Target, a helix-turn-helix transcriptional regulator from Mucilaginibacter: MANHKKAEFAATDQDLSMVAKALSHPARIAIMRILAQHKHFTCGEIVEILPLAQPTVSHHLKELMDARLITVAIDGKKSLYDVNWPTWNRYTAQFENMLSAINNAEQKVG

Starting nanobody, numbered sequentially along the chain: QVQLVESGGGLVRPGGSLRLSCAASGSIDSIRLAGWYRQAPGKQRELVARILSSGRTYYADSVKGRFTISRDNAKNAVYLQMNSLKPEDTAVYYCNAYILNKLSYDYWGQGTQVTVSS

Co-folded model of the target and the binder:
Amino acid sequence: MANHKKAEFAATDQDLSMVAKALSHPARIAIMRILAQHKHFTCGEIVEILPLAQPTVSHHLKELMDARLITVAIDGKKSLYDVNWPTWNRYTAQFENMLSAINNAEQKVG
Amino acid sequence: QVQLVESGGGLVRPGGSLRLSCAASGSIDSIRLAGWYRQAPGKQRELVARILSSGRTYYADSVKGRFTISRDNAKNAVYLQMNSLKPEDTAVYYCNAYILNKLSYDYWGQGTQVTVSS
Repeated sequence: MANHKKAEFAATDQDLSMVAKALSHPARIAIMRILAQHKHFTCGEIVEILPLAQPTVSHHLKELMDARLITVAIDGKKSLYDVNWPTWNRYTAQFENMLSAINNAEQKVG
Repeated sequence: QVQLVESGGGLVRPGGSLRLSCAASGSIDSIRLAGWYRQAPGKQRELVARILSSGRTYYADSVKGRFTISRDNAKNAVYLQMNSLKPEDTAVYYCNAYILNKLSYDYWGQGTQVTVSS
């Protein structure tokens, strides 16, 4: 059953908070940059690129999957990771709206 | 700080071959990931091939069996051997490199034109 979070905070602020939390580690930002430029990476391939041990990379991939920022596909015995573009595009639009609203409030003071 | 310079493009008949080179200059420690992208007129840029520091490769389906990416770490160079060229391979080809220990991770060359026509 979905949690009723409306009484606490707006739904878009909940989404923004979840994305910010998922990206609150430089390794996860780097993983997103790598996957955005290239596709169909295994965990082992990401370990070749980043200065991190495989269990650490695996943990970060799980964090990004839990936030739905990346997807995994099974190709034989390998897991292939890719950006979840629909979710990423929705989140970036929400961030742009928040930033625009804050910036517009500063301009109205002048 | 790091510059990537592509070379080896040109005009070739269908069925011909070209070898593209990408040389990295400036202060560089190691290239963890290098790739070739291409952009045809009116189309979006697409990944052609990539190679990891281990030598592990990936190829777009449209070029598998015809193109080979390779690297020479001693020369800080990446190559794309393009065989059995087709008119649909006509594009500007861009070298890309990911270099972990620099402030900017993602480096791009200026592009080199490849034209395949009768």

All structures and binding effects here were predicted by a model, and none is an experimental finding.

The first candidate combined S54R, Y58E and Y98L. In CDR2, Ser54 had hydrogen-bonded to target Glu48 and Tyr58 had rested on target His40, while Tyr98 in CDR3 lay against target Ile34 and Ile49. It was inferior to the starting design by the score. No reliable pose emerged, though losing two aromatic rings may have cost packing.

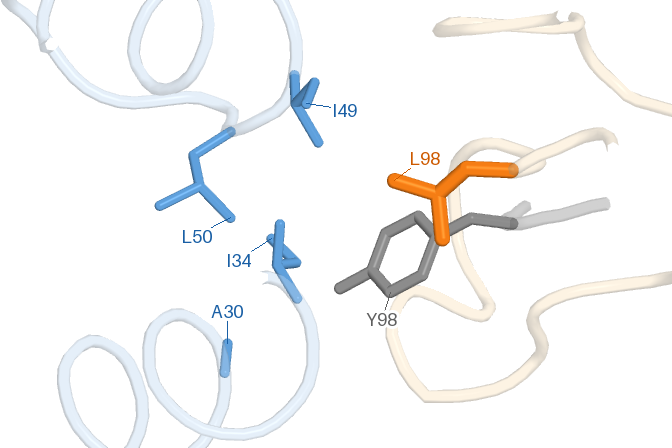
Y98L near target Ile34 and Ile49, with the old side chain gray, the new one orange and target residues blue. Here and below, any dashes link polar atoms that lie close in one sampled model; a bond that most other predictions lack is treated as absent in the text.

Next came R32Y, Y58K and Y105F. Arg32 in CDR1 had leaned on target Ile49 and Tyr58 on His40; Tyr105 in CDR3 had no lasting contact. The set was predicted to impair binding greatly. Its placement was uncertain, leaving the cause open.

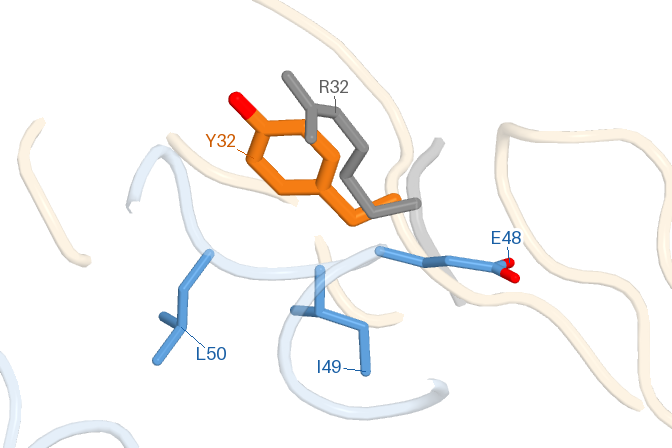
R32Y beside target Glu48, Ile49 and Leu50.

R50M, N96L and D106Q followed. Arg50 in CDR2 had packed against target His38 and Phe41 and hydrogen-bonded to the Lys39 backbone. In CDR3, Asn96 grazed target His38 and Asp106 hydrogen-bonded to Gln37. By the score, this candidate was inferior. No dependable structure showed which change mattered.

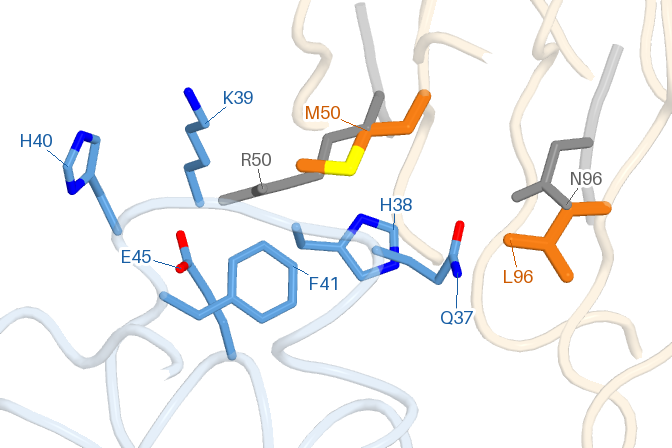
R50M and N96L near target His38, Lys39 and Phe41.

R56L, Y98Q and D106P replaced CDR2's Arg56, which lay on target Glu45 and formed a salt bridge with Glu48, along with Tyr98 (on target Ile34 and Ile49) and Asp106 (bonded to Gln37). The model predicted impaired binding. The pose was unresolved, but leucine cannot pair with a carboxylate, and glutamine probably suited the isoleucines poorly.

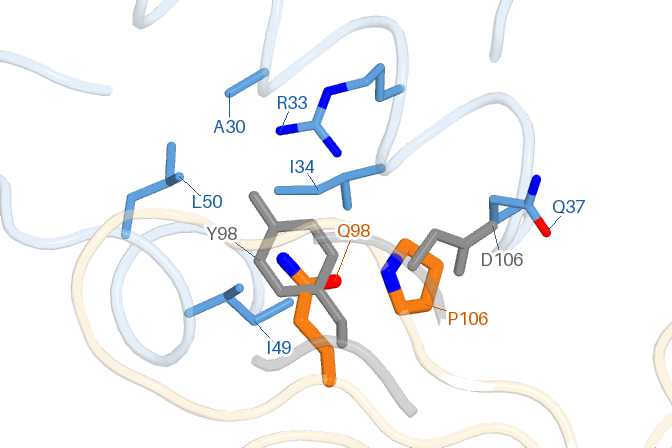
Y98Q and D106P near target Ile34, Gln37 and Ile49.

Another candidate carried S53I, Y58D and D106E. Ser53 in CDR2 had only brushed target Glu48, while Tyr58 met His40 and Asp106 met Gln37. It proved inferior by the score, with no trustworthy contacts to explain why.

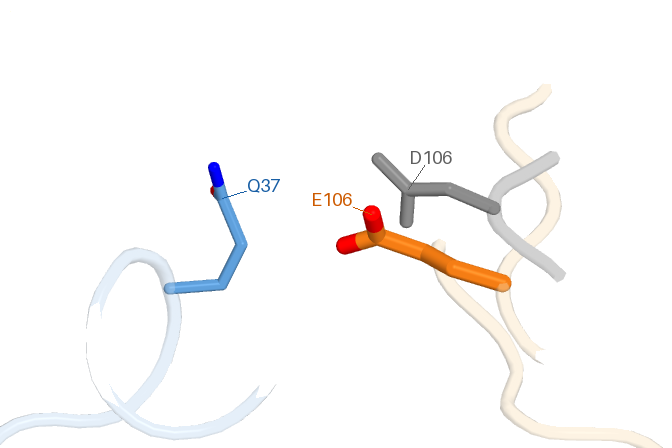
D106E beside target Gln37.

R50I, R56D and L100N altered Arg50 (on target His38, Lys39 and Phe41), Arg56 (on Glu45 and Glu48) and CDR3's Leu100 (on Leu50 and Pro51). Binding was predicted to be severely impaired. No pose was convincing, though an aspartate facing two target glutamates could have been repelled.

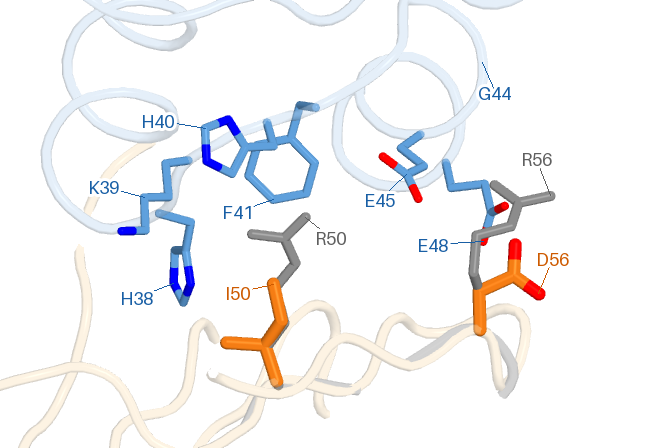
R50I and R56D, overlaid on the earlier pose, near target His38, Phe41, Glu45 and Glu48.

R56T, S104E and D106E were tried together. Arg56 had engaged target Glu45 and Glu48, Asp106 had engaged Gln37, and Ser104 in CDR3 had no steady partner. The candidate was inferior by the score. The nanobody shifted: Glu106 bonded to target His38, Thr56 and Glu104 held no contact, and framework Tyr37 lost its bond to the target's Gln37 backbone. Losing the salt bridge may have unanchored CDR2.

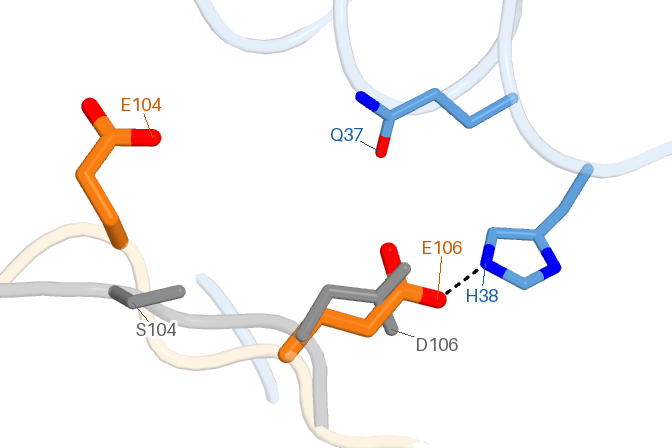
D106E and S104E, with the old binder overlaid on the new pose, and target Gln37 and His38.

Then came L33N, S53N and S54K. Leu33 in CDR1 had nestled against target His38, Phe41 and Ile49; Ser53 skimmed Glu48 and Ser54 bonded to it. The changes were predicted to impair binding heavily. The arrangement was uncertain, but polar asparagine seemed a poor match for that largely nonpolar patch.

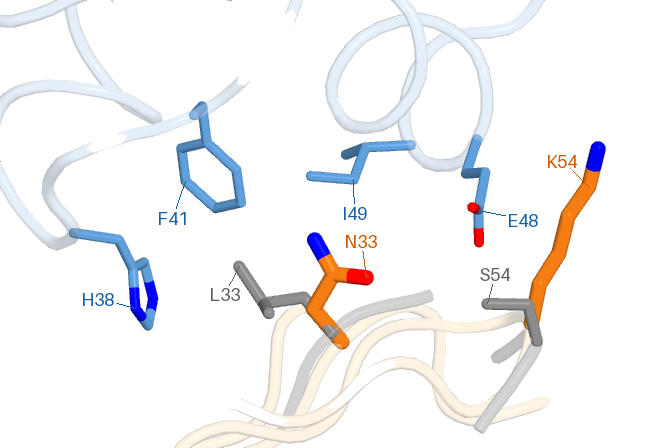
L33N and S54K, overlaid on the earlier pose, near target His38, Phe41, Glu48 and Ile49.

L33I, R50G and S53T changed Leu33 and Arg50, which shared target His38 and Phe41, and Ser53 at the edge of Glu48. The score marked this candidate as far inferior, and no reliable complex was obtained. Isoleucine branches nearer the backbone than leucine and may have fitted badly.

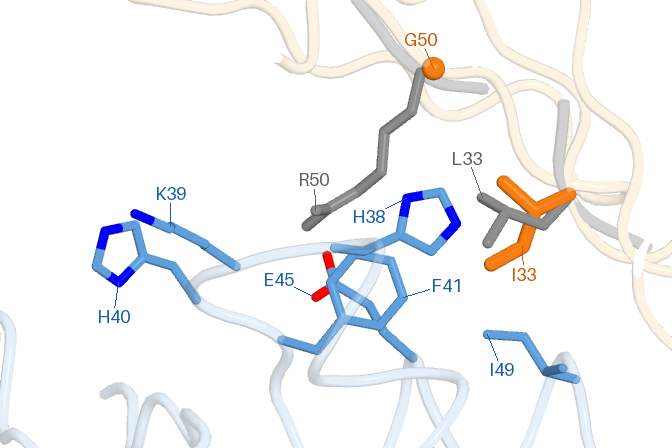
L33I and R50G near target His38, Phe41 and Ile49.

L33N returned with Y98F and D106N. Leu33 had covered target His38, Phe41 and Ile49, Tyr98 had touched Ile34 and Ile49, and Asp106 had bonded to Gln37. Predicted binding was greatly impaired. The pose was unsettled, and suspicion again fell on replacing Leu33.

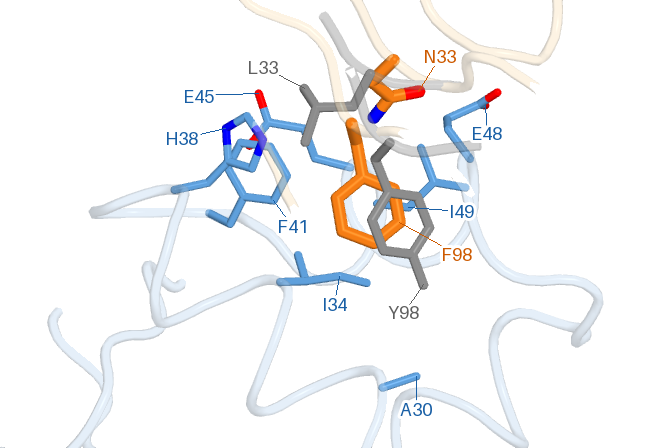
Y98F and L33N near target Ile34, His38, Phe41 and Ile49.

Y98F, Y105F and D106E all fell in CDR3, where Tyr98 lay on target Ile34 and Ile49, Tyr105 had no steady contact and Asp106 bonded to Gln37. This candidate was superior by the score and became the running best. Phe98 packed against target Arg33, Ile34, Gln37 and His38, and Phe105 against Ala30, Ile34, Ile49 and Leu50. Glu106 kept the Gln37 bond and added a salt bridge to target Arg33, while framework Trp108 reached Gln37. Without hydroxyls, the rings probably settled more easily onto nonpolar surface, and glutamate offered longer reach. Each change had appeared in an inferior candidate, so none could be credited alone.

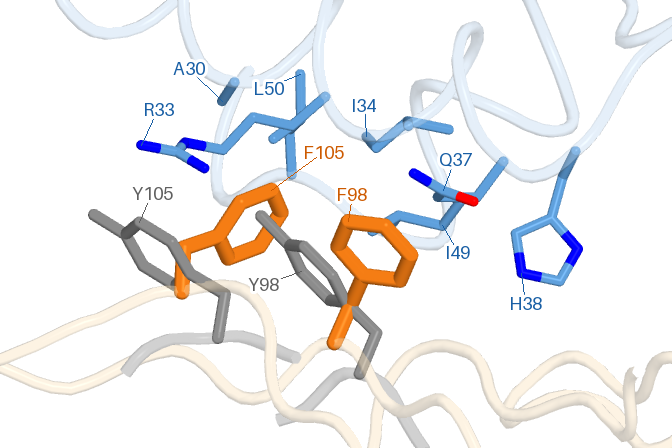
Y98F and Y105F among target Ala30, Arg33, Ile34, Ile49 and Leu50.

On that background came S53I, S54M and N96D. Ser53 grazed target Glu48, Ser54 hydrogen-bonded to it, and Asn96 now bonded to His38. The trio was predicted to impair binding. Ile53 stayed marginal and Asp96 kept the His38 bond, but Met54 merely rested on Glu48, and Phe105 left target Ile49. Those losses perhaps outweighed new backbone bonds from Arg32 and Arg50.

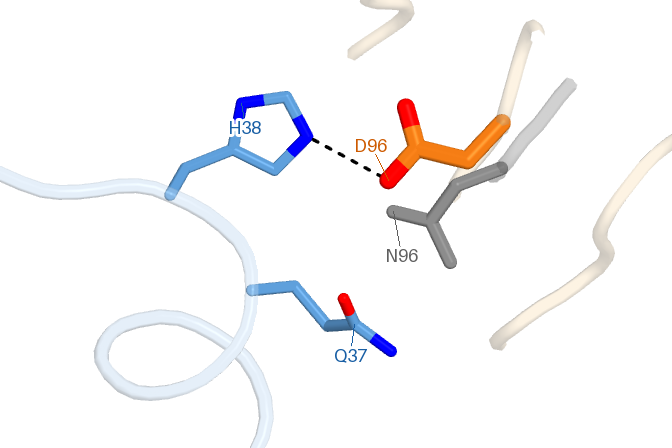
N96D beside target Gln37 and His38.

G35V, R50K and F98Y involved CDR1's Gly35, which skimmed target His38, Arg50 (on His38, Lys39 and Phe41) and Phe98 (on Arg33, Ile34, Gln37 and His38). By the score, the result was far inferior to the running best. No pose was dependable; valine may have crowded His38, or the restored hydroxyl may have disturbed the ring's seating.

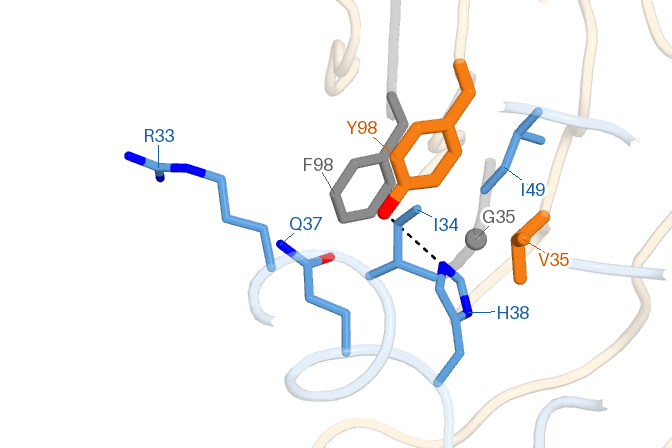
F98Y and G35V near target Arg33, Ile34, Gln37 and His38.

I28V, R50G and S53I came next. Ile28 in CDR1 had no lasting contact, Arg50 met target His38, Lys39 and Phe41, and Ser53 brushed Glu48. They were predicted to improve binding, giving a new running best. The new residues made little or no contact, but Arg32 bonded to the target's Glu48 backbone and Tyr58 packed on Phe41. Removing the bulky arginine possibly let its neighbors settle. Arg50 was dispensable here, which pointed toward L33I in the earlier R50G candidate.

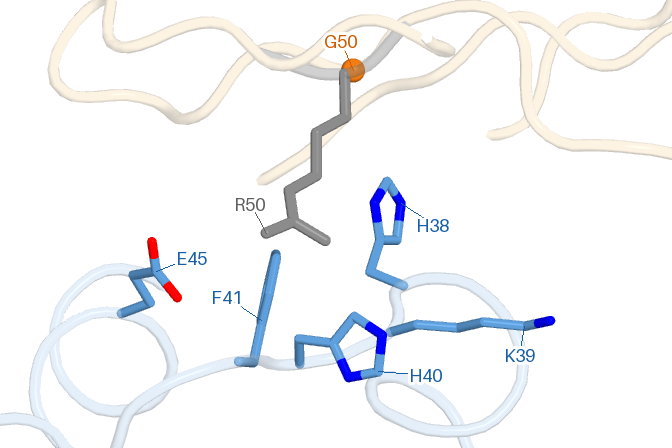
R50G near target His38, Lys39 and Phe41.

D29S, Y58A and S104E were added to that design. Asp29 in CDR1 and Ser104 had no steady partners, whereas Tyr58 lay on target Phe41 and Glu45 and hydrogen-bonded to the latter. The candidate was superior by the score and became the running best. None of the new residues held a contact. In the framework, Tyr37 gained another bond to target Gln37 and Leu47 reached His38, while Arg32 lost a bond to the target's Ile49 backbone. The contacts did not clearly explain the gain.

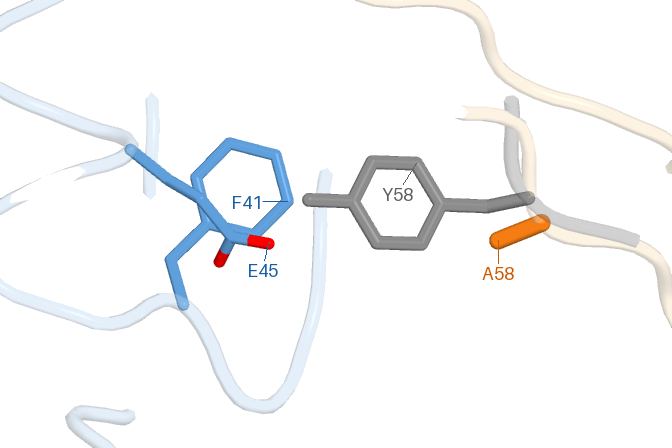
Y58A beside target Phe41 and Glu45.

R32K, L33I and L52P replaced Arg32 (on the target's Glu48 backbone and Ile49), Leu33 (on His38, Phe41 and Ile49) and CDR2's Leu52 (on Phe41, Glu45 and Ile49). The model predicted sharply impaired binding and gave no reliable pose. All three had touched Ile49, so packing there probably suffered, and proline may have distorted CDR2.

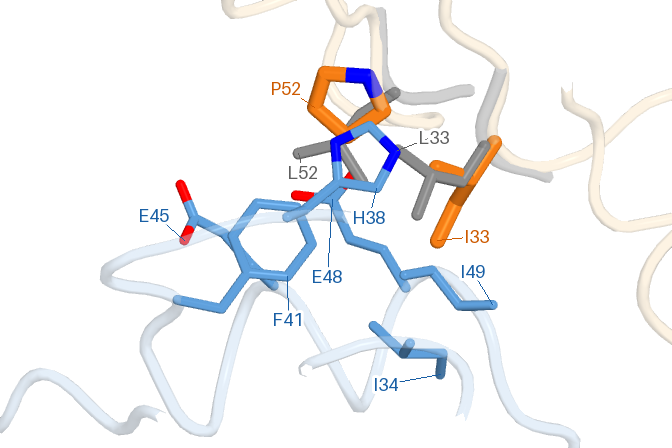
R32K's companion changes, L33I and L52P, overlaid on the earlier pose near target Phe41, Glu45 and Ile49.

The best design overall carried I28V, D29S, R50G, S53I, Y58A, Y98F, S104E, Y105F and D106E. It was far superior to the start by the score, with a confidently predicted interface.

Final sequence: QVQLVESGGGLVRPGGSLRLSCAASGSVSSIRLAGWYRQAPGKQRELVAGILISGRTAYADSVKGRFTISRDNAKNAVYLQMNSLKPEDTAVYYCNAFILNKLEFEYWGQGTQVTVSS

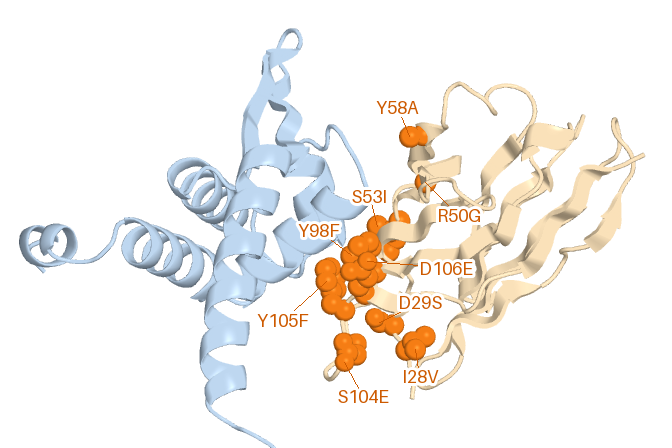
The final complex, with the target pale blue, the binder pale orange and changed side chains as orange spheres.

The predictions favored nonpolar cover for the target's Ala30, Ile34, Phe41, Ile49, Leu50 and Pro51, supplied by binder Leu33, Leu52, Phe98, Leu100 and Phe105. Around that core they favored complementary polar groups: binder Arg56 against target Glu45 and Glu48, Ser54 and Arg32 donating hydrogen bonds to Glu48, and Glu106 spanning Arg33 and Gln37. Framework Tyr37 and Trp108 also met target Gln37, and Leu47 met His38. Binder positions 50 and 58 could be small in the final setting. The predictions disfavored every candidate that replaced Leu33, Ser54 or Arg56, or put a nonaromatic residue at 98, although those changes were never tested singly.